Reshaping a nanobody against a DUF3558 protein

An arginine stood at the end of a strand in the target, just before a short loop of alanine and glycines, and offered a long, positively charged side chain to the binder. The target was a DUF3558 domain-containing protein from Actinokineospora spheciospongiae, possibly a single domain of it, and the binder was a nanobody. Nothing here was measured: the structures were computed, and every judgement of binding was drawn from them.

Target sequence: MASLDPCEMLTDAQKRTLGVTGEPKPNETTSSKYCQWQVDDNPAVPDGYALGVLVFPESGIDQVNAVGEKTPVTVGSRRAIQSVRAGGSVCAISIEVTATSRVDVQASGDDAPELCTAALDAAKVVEPELP

Starting nanobody: QVQLQESGGGLVQAGGSLRLSCAASGRDFSIIDMGWFRQAPGKEREFVAAIDFLFDRTNYADSVKGRFTISRDNAKNTVYLQMNSLKPEDTAVYYCAADAYDPRGTDTAYWGQGTQVTVSS

Computed backbone of the complex, before any changes:
């Protein structure tokens, strides 16, 4: 977990597949490291969205809180939680890494239905890169 | 644990303005997004406005778009709701809510106690 770099988790080919058009923007909080990219080349979301990959070394999927709807999903063979945030302008897929750690893949934009699909598609690309 | 404290409610005449504030406090947490919900007597609680702290995006319910503005203090975990052109139908208890990453927290979102806004005709 501590050695994961969210800005290096996607290859250039994976970025093209997801429609990434912007440069990586690294950031961090006390609880996570994350990276974000603009996505403008995904025809399913023509207005574009911001993609985020967030590494949480000390928080598992059973600690995901959200005001909006939470839905259990599966990504590859991993347990995950889909959550809607910010009144529908953010959808996150929280992927279990260990019982106490996770990676979130989130999409932020104008409307939740397309955002959740986009976040799940990106999560499926990210999941094979997880330990 | 994260605690939310609202302020700024009160009584105002139709067409007037109010500014609500919500401050998050606690230890070892990171706010992901914050927003406002409201509940009028006899109605279900409804979304009003939110701001995503990670991507700096705002979102509004259609009923308040153009009249209300959500903003945040960059140095603090505090959001504001500027409410202009208030109407009697805006009368409600306004609740601050937050989604936060908190290693000591549970899987439930954080809510304030609410502040009353009353708009008289």
């Amino acid at each position: 977990m501590a050695s994961l770099d969210p800005c290096e988790m996607l290859t250039d080919a994976q970025k093209r597949t997801l429609g990434v058009t912007g440069e990586p923007k690294p950031n961090e909080t006390t609880s996570s490291k994350y990276c974000q990219w603009q996505v403008d080349d995904n025809p399913a979301v023509p207005d574009g969205y911001a993609l985020g990959v967030l590494v949480f070394p000390e928080s598992g999927i059973d600690q995901v809180n959200a005001v909006g709807e939470k839905t259990p999903v599966t990504v590859g063979s991993r347990r995950a939680i889909q959550s809607v945030r910010a009144g529908g302008s953010v959808c996150a897929i929280s992927i279990e890494v260990t019982a106490t750690s996770r990676v979130d893949v989130q999409a932020s934009g104008d409307d939740a239905p397309e955002l959740c699909t986009a976040a799940l598609d990106a999560a499926k690309v990210v999941e094979p890169e997880l330990p | 644990q994260v605690q939310l404290q609202e302020s700024g409610g009160g009584l105002v005449q139709a067409g007037g303005s109010l500014r609500l504030s919500c401050a998050a406090s606690g230890r070892d947490f990171s706010i992901i997004d914050m927003g406002w919900f409201r509940q009028a007597p006899g109605k279900e609680r409804e979304f009003v406005a939110a701001i995503d702290f990670l991507f700096d995006r705002t979102n509004y319910a259609d009923s308040v778009k153009g009249r209300f503005t959500i903003s945040r203090d960059n140095a603090k975990n505090t959001v504001y709701l500027q409410m202009n052109s208030l109407k009697p139908e805006d009368t409600a208890v306004y609740y601050c809510a937050a989604d936060a990453y908190d290693p000591r927290g549970t899987d439930t979102a954080y809510w304030g106690q609410g502040t009353q806004v009353t708009v008289s005709s």

Numbering runs sequentially along each chain and follows no antibody scheme. That arginine, Arg85, initially met Ile32 in the nanobody's CDR1 loop. CDR2 lay across the target's strands and its Ala86 loop, while CDR3 reached the stretch from Gln63 to Val67. Each variant was made from, and compared with, the best design so far, called the working design.

The first variant put glutamate in place of Ser30 in CDR1 and isoleucine in place of Leu54 in CDR2, and the modelled interface improved. The serine had only grazed the target, whereas the longer glutamate rested against the target's Thr29 and hydrogen-bonded to the side chain and backbone of its Thr30. Isoleucine kept the leucine's contact with target Tyr34, and the neighbouring Phe55 gained one with target Val90. Neither substitution could be credited alone, and both entered the working design.

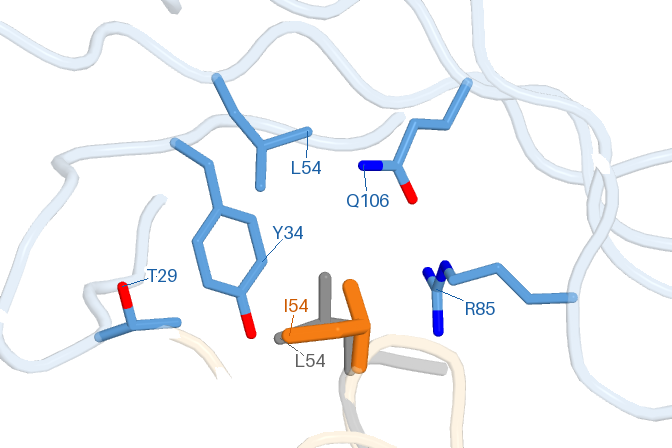
Isoleucine in place of binder Leu54 near target Tyr34, with the old side chain gray, the new one orange and the target's residues blue. In every panel, a dashed line is a polar contact in that particular model; the discussion ignores those that don't recur across predictions.

With glutamine in place of Asp107 in CDR3, the design ranked far higher. The aspartate had formed a salt bridge with target Arg102, touched target Val64 and paired its backbone with that of target Gln63. Glutamine gave up the salt bridge but kept the rest and extended the backbone pairing to target Asn65. Nearby, binder Gly105 gained a backbone hydrogen bond to target Arg102. A better-seated loop may have outweighed the lost charge pair, and Gln107 was carried forward.

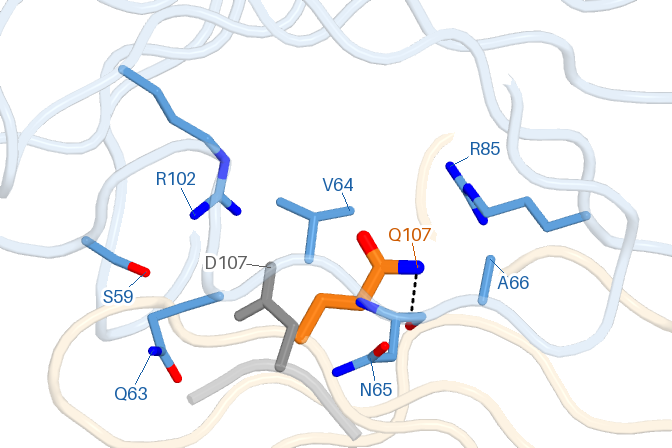
Glutamine in place of binder Asp107, with target Gln63, Val64, Asn65 and Arg102.

Lysine in place of Arg104 in CDR3 left the ranking essentially unchanged. Both long, positive side chains lay against target Glu58, so the exchange preserved the contact. The working design kept its arginine.

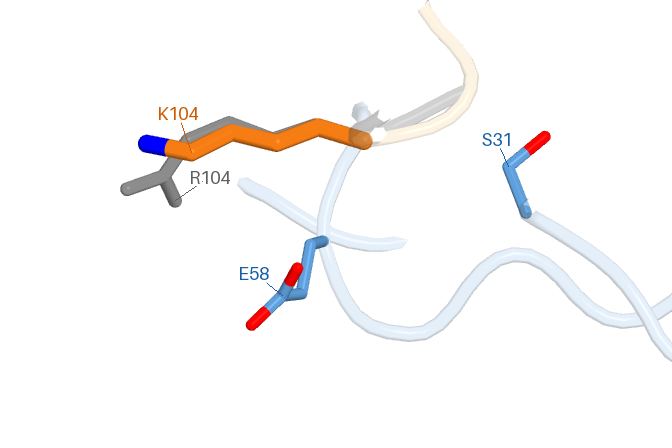
Lysine in place of binder Arg104, with target Ser31 and Glu58.

Glutamate in place of Asp99, also in CDR3, made no clear difference to the modelled interface. The aspartate had touched target Val67 and hydrogen-bonded to its backbone, while the longer glutamate only brushed that region. The contacts did not explain why this loss cost so little, and Asp99 stayed.

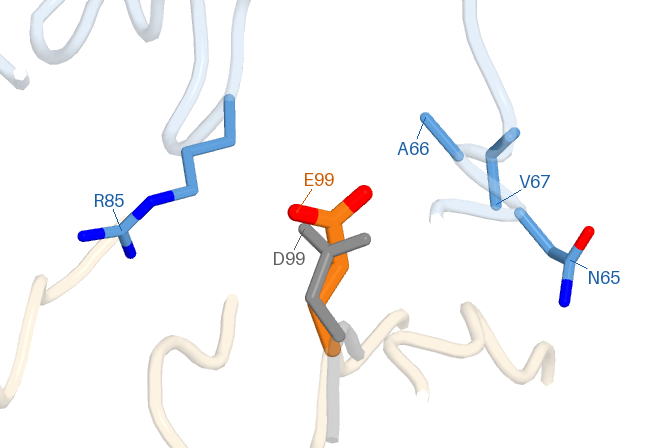
Glutamate in place of binder Asp99, with target Ala66, Val67 and Arg85.

Isoleucine in place of Phe55 in CDR2 was predicted to destabilize the complex. The phenyl ring had covered a patch formed by the target's Gln36, Ala50, Gly52, Val90, Gln106 and Ser108, of which isoleucine reached only Ser108. Small residues such as alanine and glycine leave room on a sheet for a broad, flat ring, and a shorter, branched side chain apparently could not fill it. Phe55 was retained.

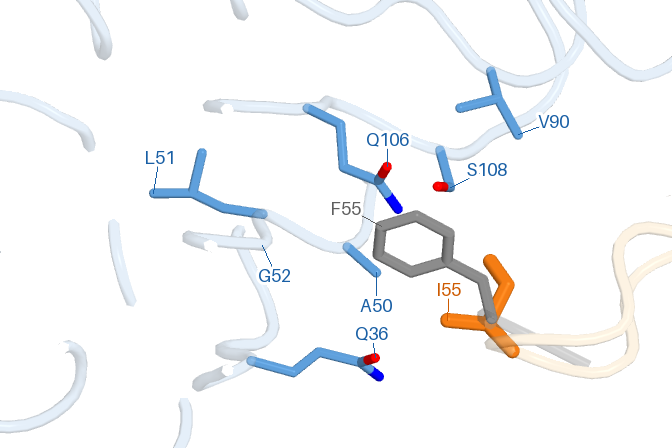
Isoleucine in place of binder Phe55, with target Gln36, Ala50, Gly52, Val90, Gln106 and Ser108.

A variant with glutamine in place of Arg104 ranked level with the working design and was not adopted. Glutamine lay against target Glu58 just as arginine and lysine had, which suggested that positive charge contributed little here despite the acidic neighbour.

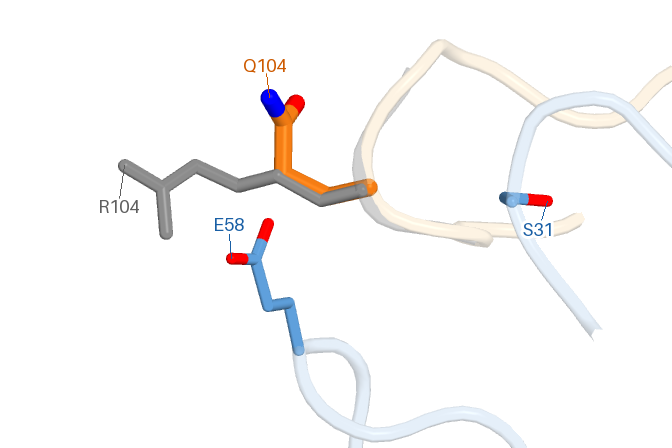
Glutamine in place of binder Arg104, with target Ser31 and Glu58.

Serine in place of Asp102 in CDR3 neither improved nor worsened the modelled interface appreciably. Both side chains made only glancing contact with target Ser31, as suited a position at the margin of the site. Binder Thr106 lost a hydrogen bond to target Ser59 without evident cost. The working design stood.

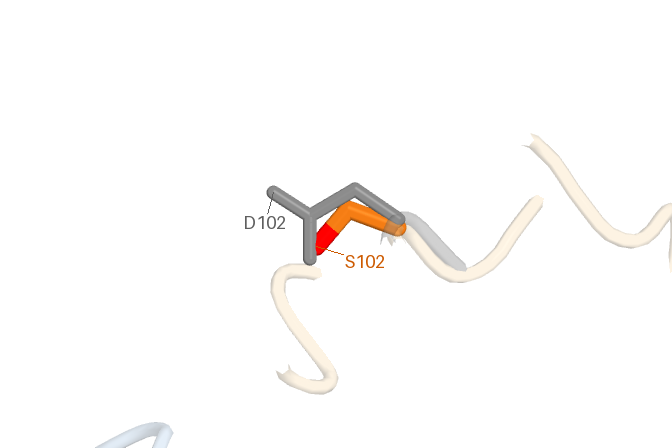
Serine in place of binder Asp102, with no target residue close enough to be drawn.

Arginine in place of Tyr101 together with phenylalanine in place of Gly105, both in CDR3, ranked far lower. The tyrosine had rested on the target's Thr29 and Phe56. Arginine kept the Phe56 contact and hydrogen-bonded to target Ser31, but brought its positive charge close to target Arg102. Phenylalanine pressed against the target's Ser31, Glu58 and Ser59, without the glycine's backbone hydrogen bonds to Ser59 and Arg102. The whole nanobody shifted. Repulsion, crowding or both could have been responsible, and the pair was discarded.

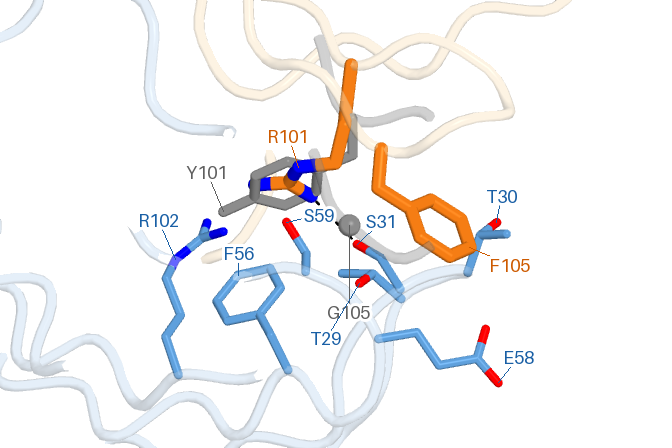
Arginine in place of binder Tyr101 and phenylalanine in place of Gly105, with target Ser31, Phe56, Ser59 and Arg102.

Tyrosine in place of Phe55 ranked about the same as the working design. Its ring covered the same patch, and its hydroxyl group allowed a hydrogen bond to target Gln106, while binder Ile54 lost a backbone hydrogen bond to target Gln36. Set beside the isoleucine result, this pointed to the aromatic ring as the useful feature. Phenylalanine remained.

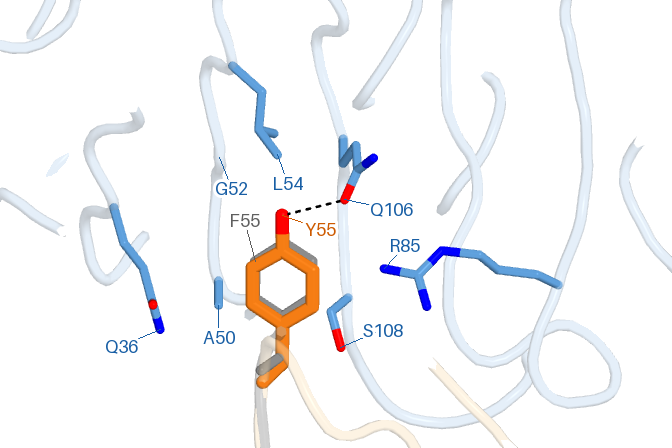
Tyrosine in place of binder Phe55, with target Gln36, Ala50, Gly52 and Gln106.

With arginine in place of Asn59 in CDR2, the modelled interface deteriorated. The asparagine had hydrogen-bonded to the backbone of the target's Ala86 and Gly87. Arginine kept only the bond to Gly87 and stretched along the loop to Ser89, while the framework residue Phe47 lost touch with target Ala86. A compact amide seemed to match this exposed backbone better, and Asn59 was kept.

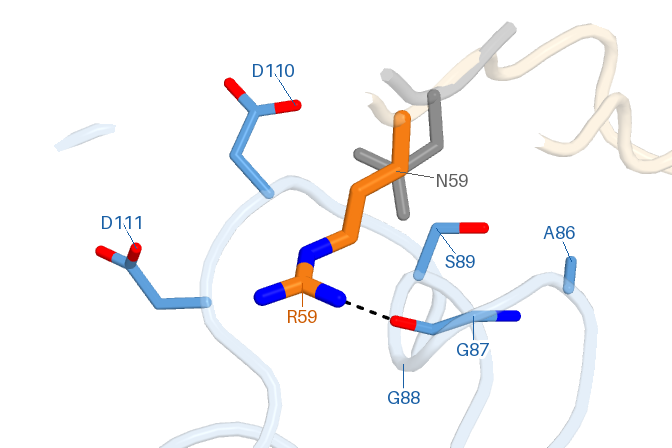
Arginine in place of binder Asn59, with target Ala86, Gly87, Gly88 and Ser89.

Phenylalanine in place of Asp52 in CDR2, combined with arginine in place of Asn59, was predicted to destabilize the complex greatly. The aspartate had formed a salt bridge with target Arg85, which a phenyl ring could not replace, although it touched the target's Ala86, Ser89 and Val90. Arg59 now scarcely reached the target, and the binder's Ile32 and Asp33 lost contact with Arg85. The drop exceeded that with Arg59 alone, suggesting that Phe52 added harm, at least in this combination. Neither was kept.

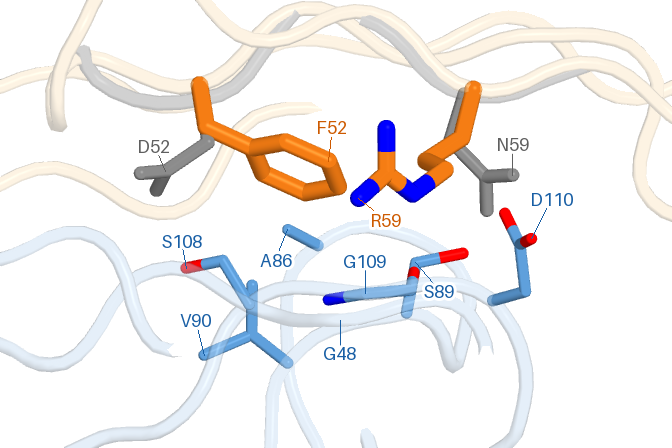
Phenylalanine in place of binder Asp52 and arginine in place of Asn59, with the old binder laid onto the new pose beside target Ala86, Ser89 and Val90.

Tryptophan in place of Gly105 made the modelled interface deteriorate sharply. The large ring met the target's Thr30 and Ser31, and the backbone hydrogen bond to target Ser59 survived, but the one to target Arg102 disappeared. CDR2 also lost contacts with the target's Gln36, Val90 and Ser108. As in the variant carrying phenylalanine here, bulk probably kept the loop from settling close to the target. Gly105 stayed.

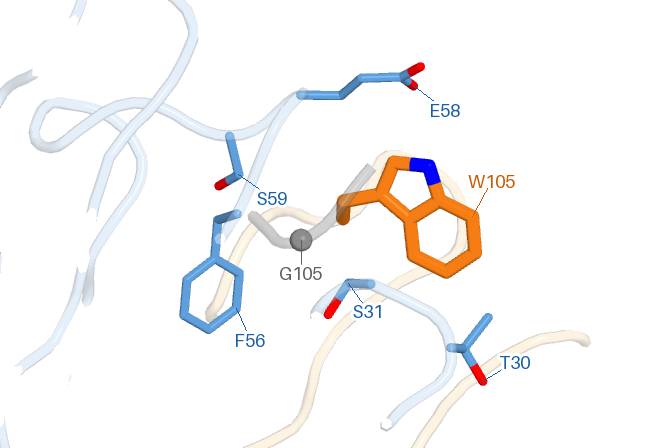
Tryptophan in place of binder Gly105, with target Thr30, Ser31 and Ser59.

Threonine in place of Ile54 ranked lower and was set aside. Isoleucine had leaned on target Tyr34 and made a backbone hydrogen bond to target Gln36, but the smaller, more polar threonine hardly met either. Since leucine had also reached Tyr34, that ring seemed to favor a sizeable hydrophobic partner.

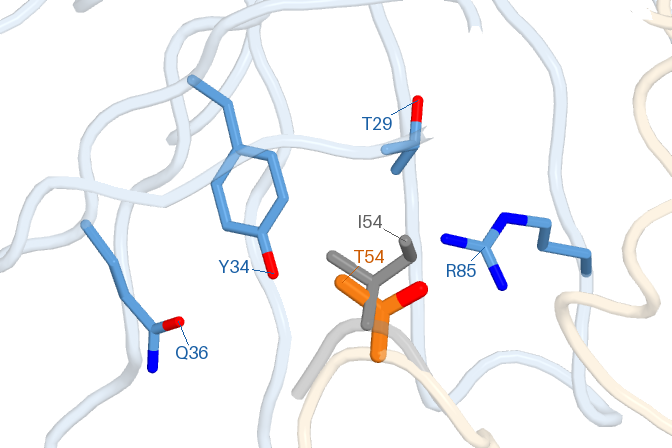
Threonine in place of binder Ile54, with target Tyr34, Gln36 and Arg85.

A variant with threonine in place of Gln107 ranked far lower. Threonine preserved the backbone pairing with the target's Gln63 and Asn65 and hydrogen-bonded to its Arg102, but lost the contact with its Val64. Farther away, the salt bridge between binder Asp52 and target Arg85 broke. The short, branched side chain may have seated CDR3 differently, and glutamine was retained.

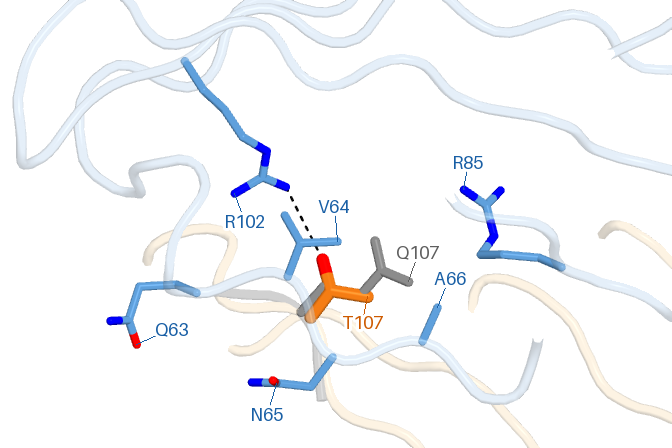
Threonine in place of binder Gln107, with target Gln63, Val64, Asn65 and Arg102.

Isoleucine in place of Glu30 along with aspartate in place of Gln107 also ranked far lower, and was dropped. The complex could not be modelled with confidence, so no new contacts could be read. Isoleucine's side chain could not make the glutamate's hydrogen bonds to target Thr30, and aspartate reversed an earlier gain, but their shares of the loss could not be separated.

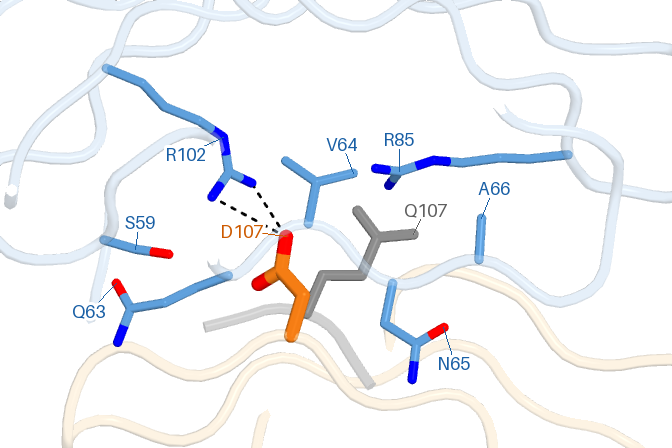
Aspartate in place of binder Gln107, with target Gln63, Val64, Asn65 and Arg102.

Glutamate in place of Gln107 was predicted to destabilize the complex severely. Almost identical to glutamine in shape, it kept the backbone pairing and the contact with target Val64, and also touched target Ala66. Its negative charge, however, sat close to target Asp104, making repulsion the likely cause. Together with the aspartate and threonine results, this suggested that the position needed both length and neutrality. Gln107 remained.

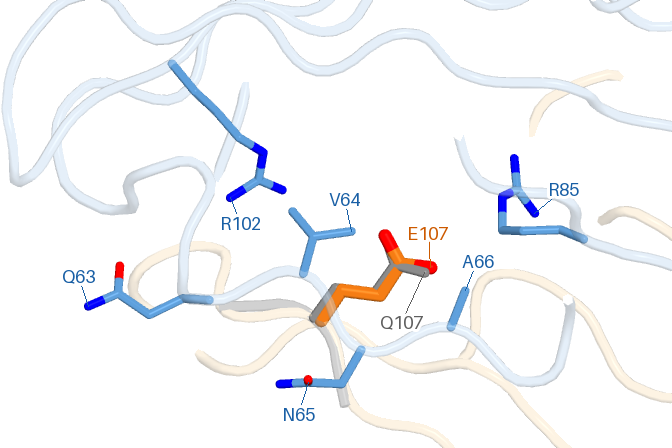
Glutamate in place of binder Gln107, with target Gln63, Val64, Asn65, Ala66 and Arg102.

The best design overall therefore carried glutamate in place of Ser30, isoleucine in place of Leu54 and glutamine in place of Asp107. It ranked far higher than the starting nanobody, and its interface was predicted with confidence.

Final nanobody: QVQLQESGGGLVQAGGSLRLSCAASGRDFEIIDMGWFRQAPGKEREFVAAIDFIFDRTNYADSVKGRFTISRDNAKNTVYLQMNSLKPEDTAVYYCAADAYDPRGTQTAYWGQGTQVTVSS

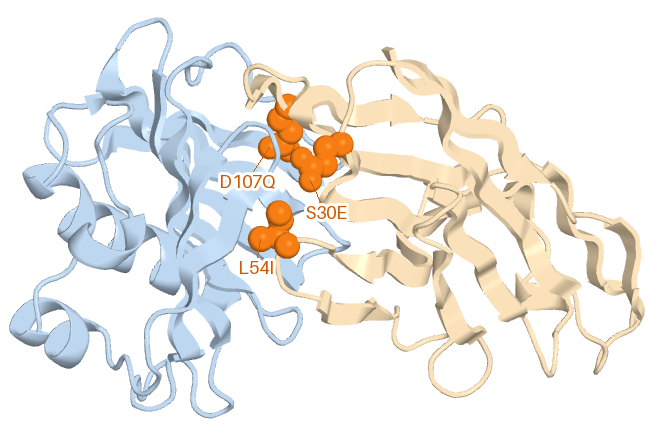
The whole final complex, with the target pale blue, the binder pale orange and the side chains that differ from the start as orange spheres.

Against this target, the predictions favored a long, neutral amide at binder position 107, beside target Val64, and glycine at 105, where the CDR3 backbone approached the target. In CDR2 they favored an aromatic ring at 55 over the target's Ala50 and Gly52, a sizeable hydrophobic side chain at 54 against its Tyr34, and asparagine at 59 for the backbone of its Ala86 loop. Aspartates at binder positions 33 and 52 paired with target Arg85, and Glu30 bonded to target Thr30, although none of these was tested alone. Binder positions 99, 102 and 104 tolerated the substitutions tried. The predictions argued against negative charge or a short side chain at 107, bulk at 105, arginine at 59 and smaller side chains at 54 or 55.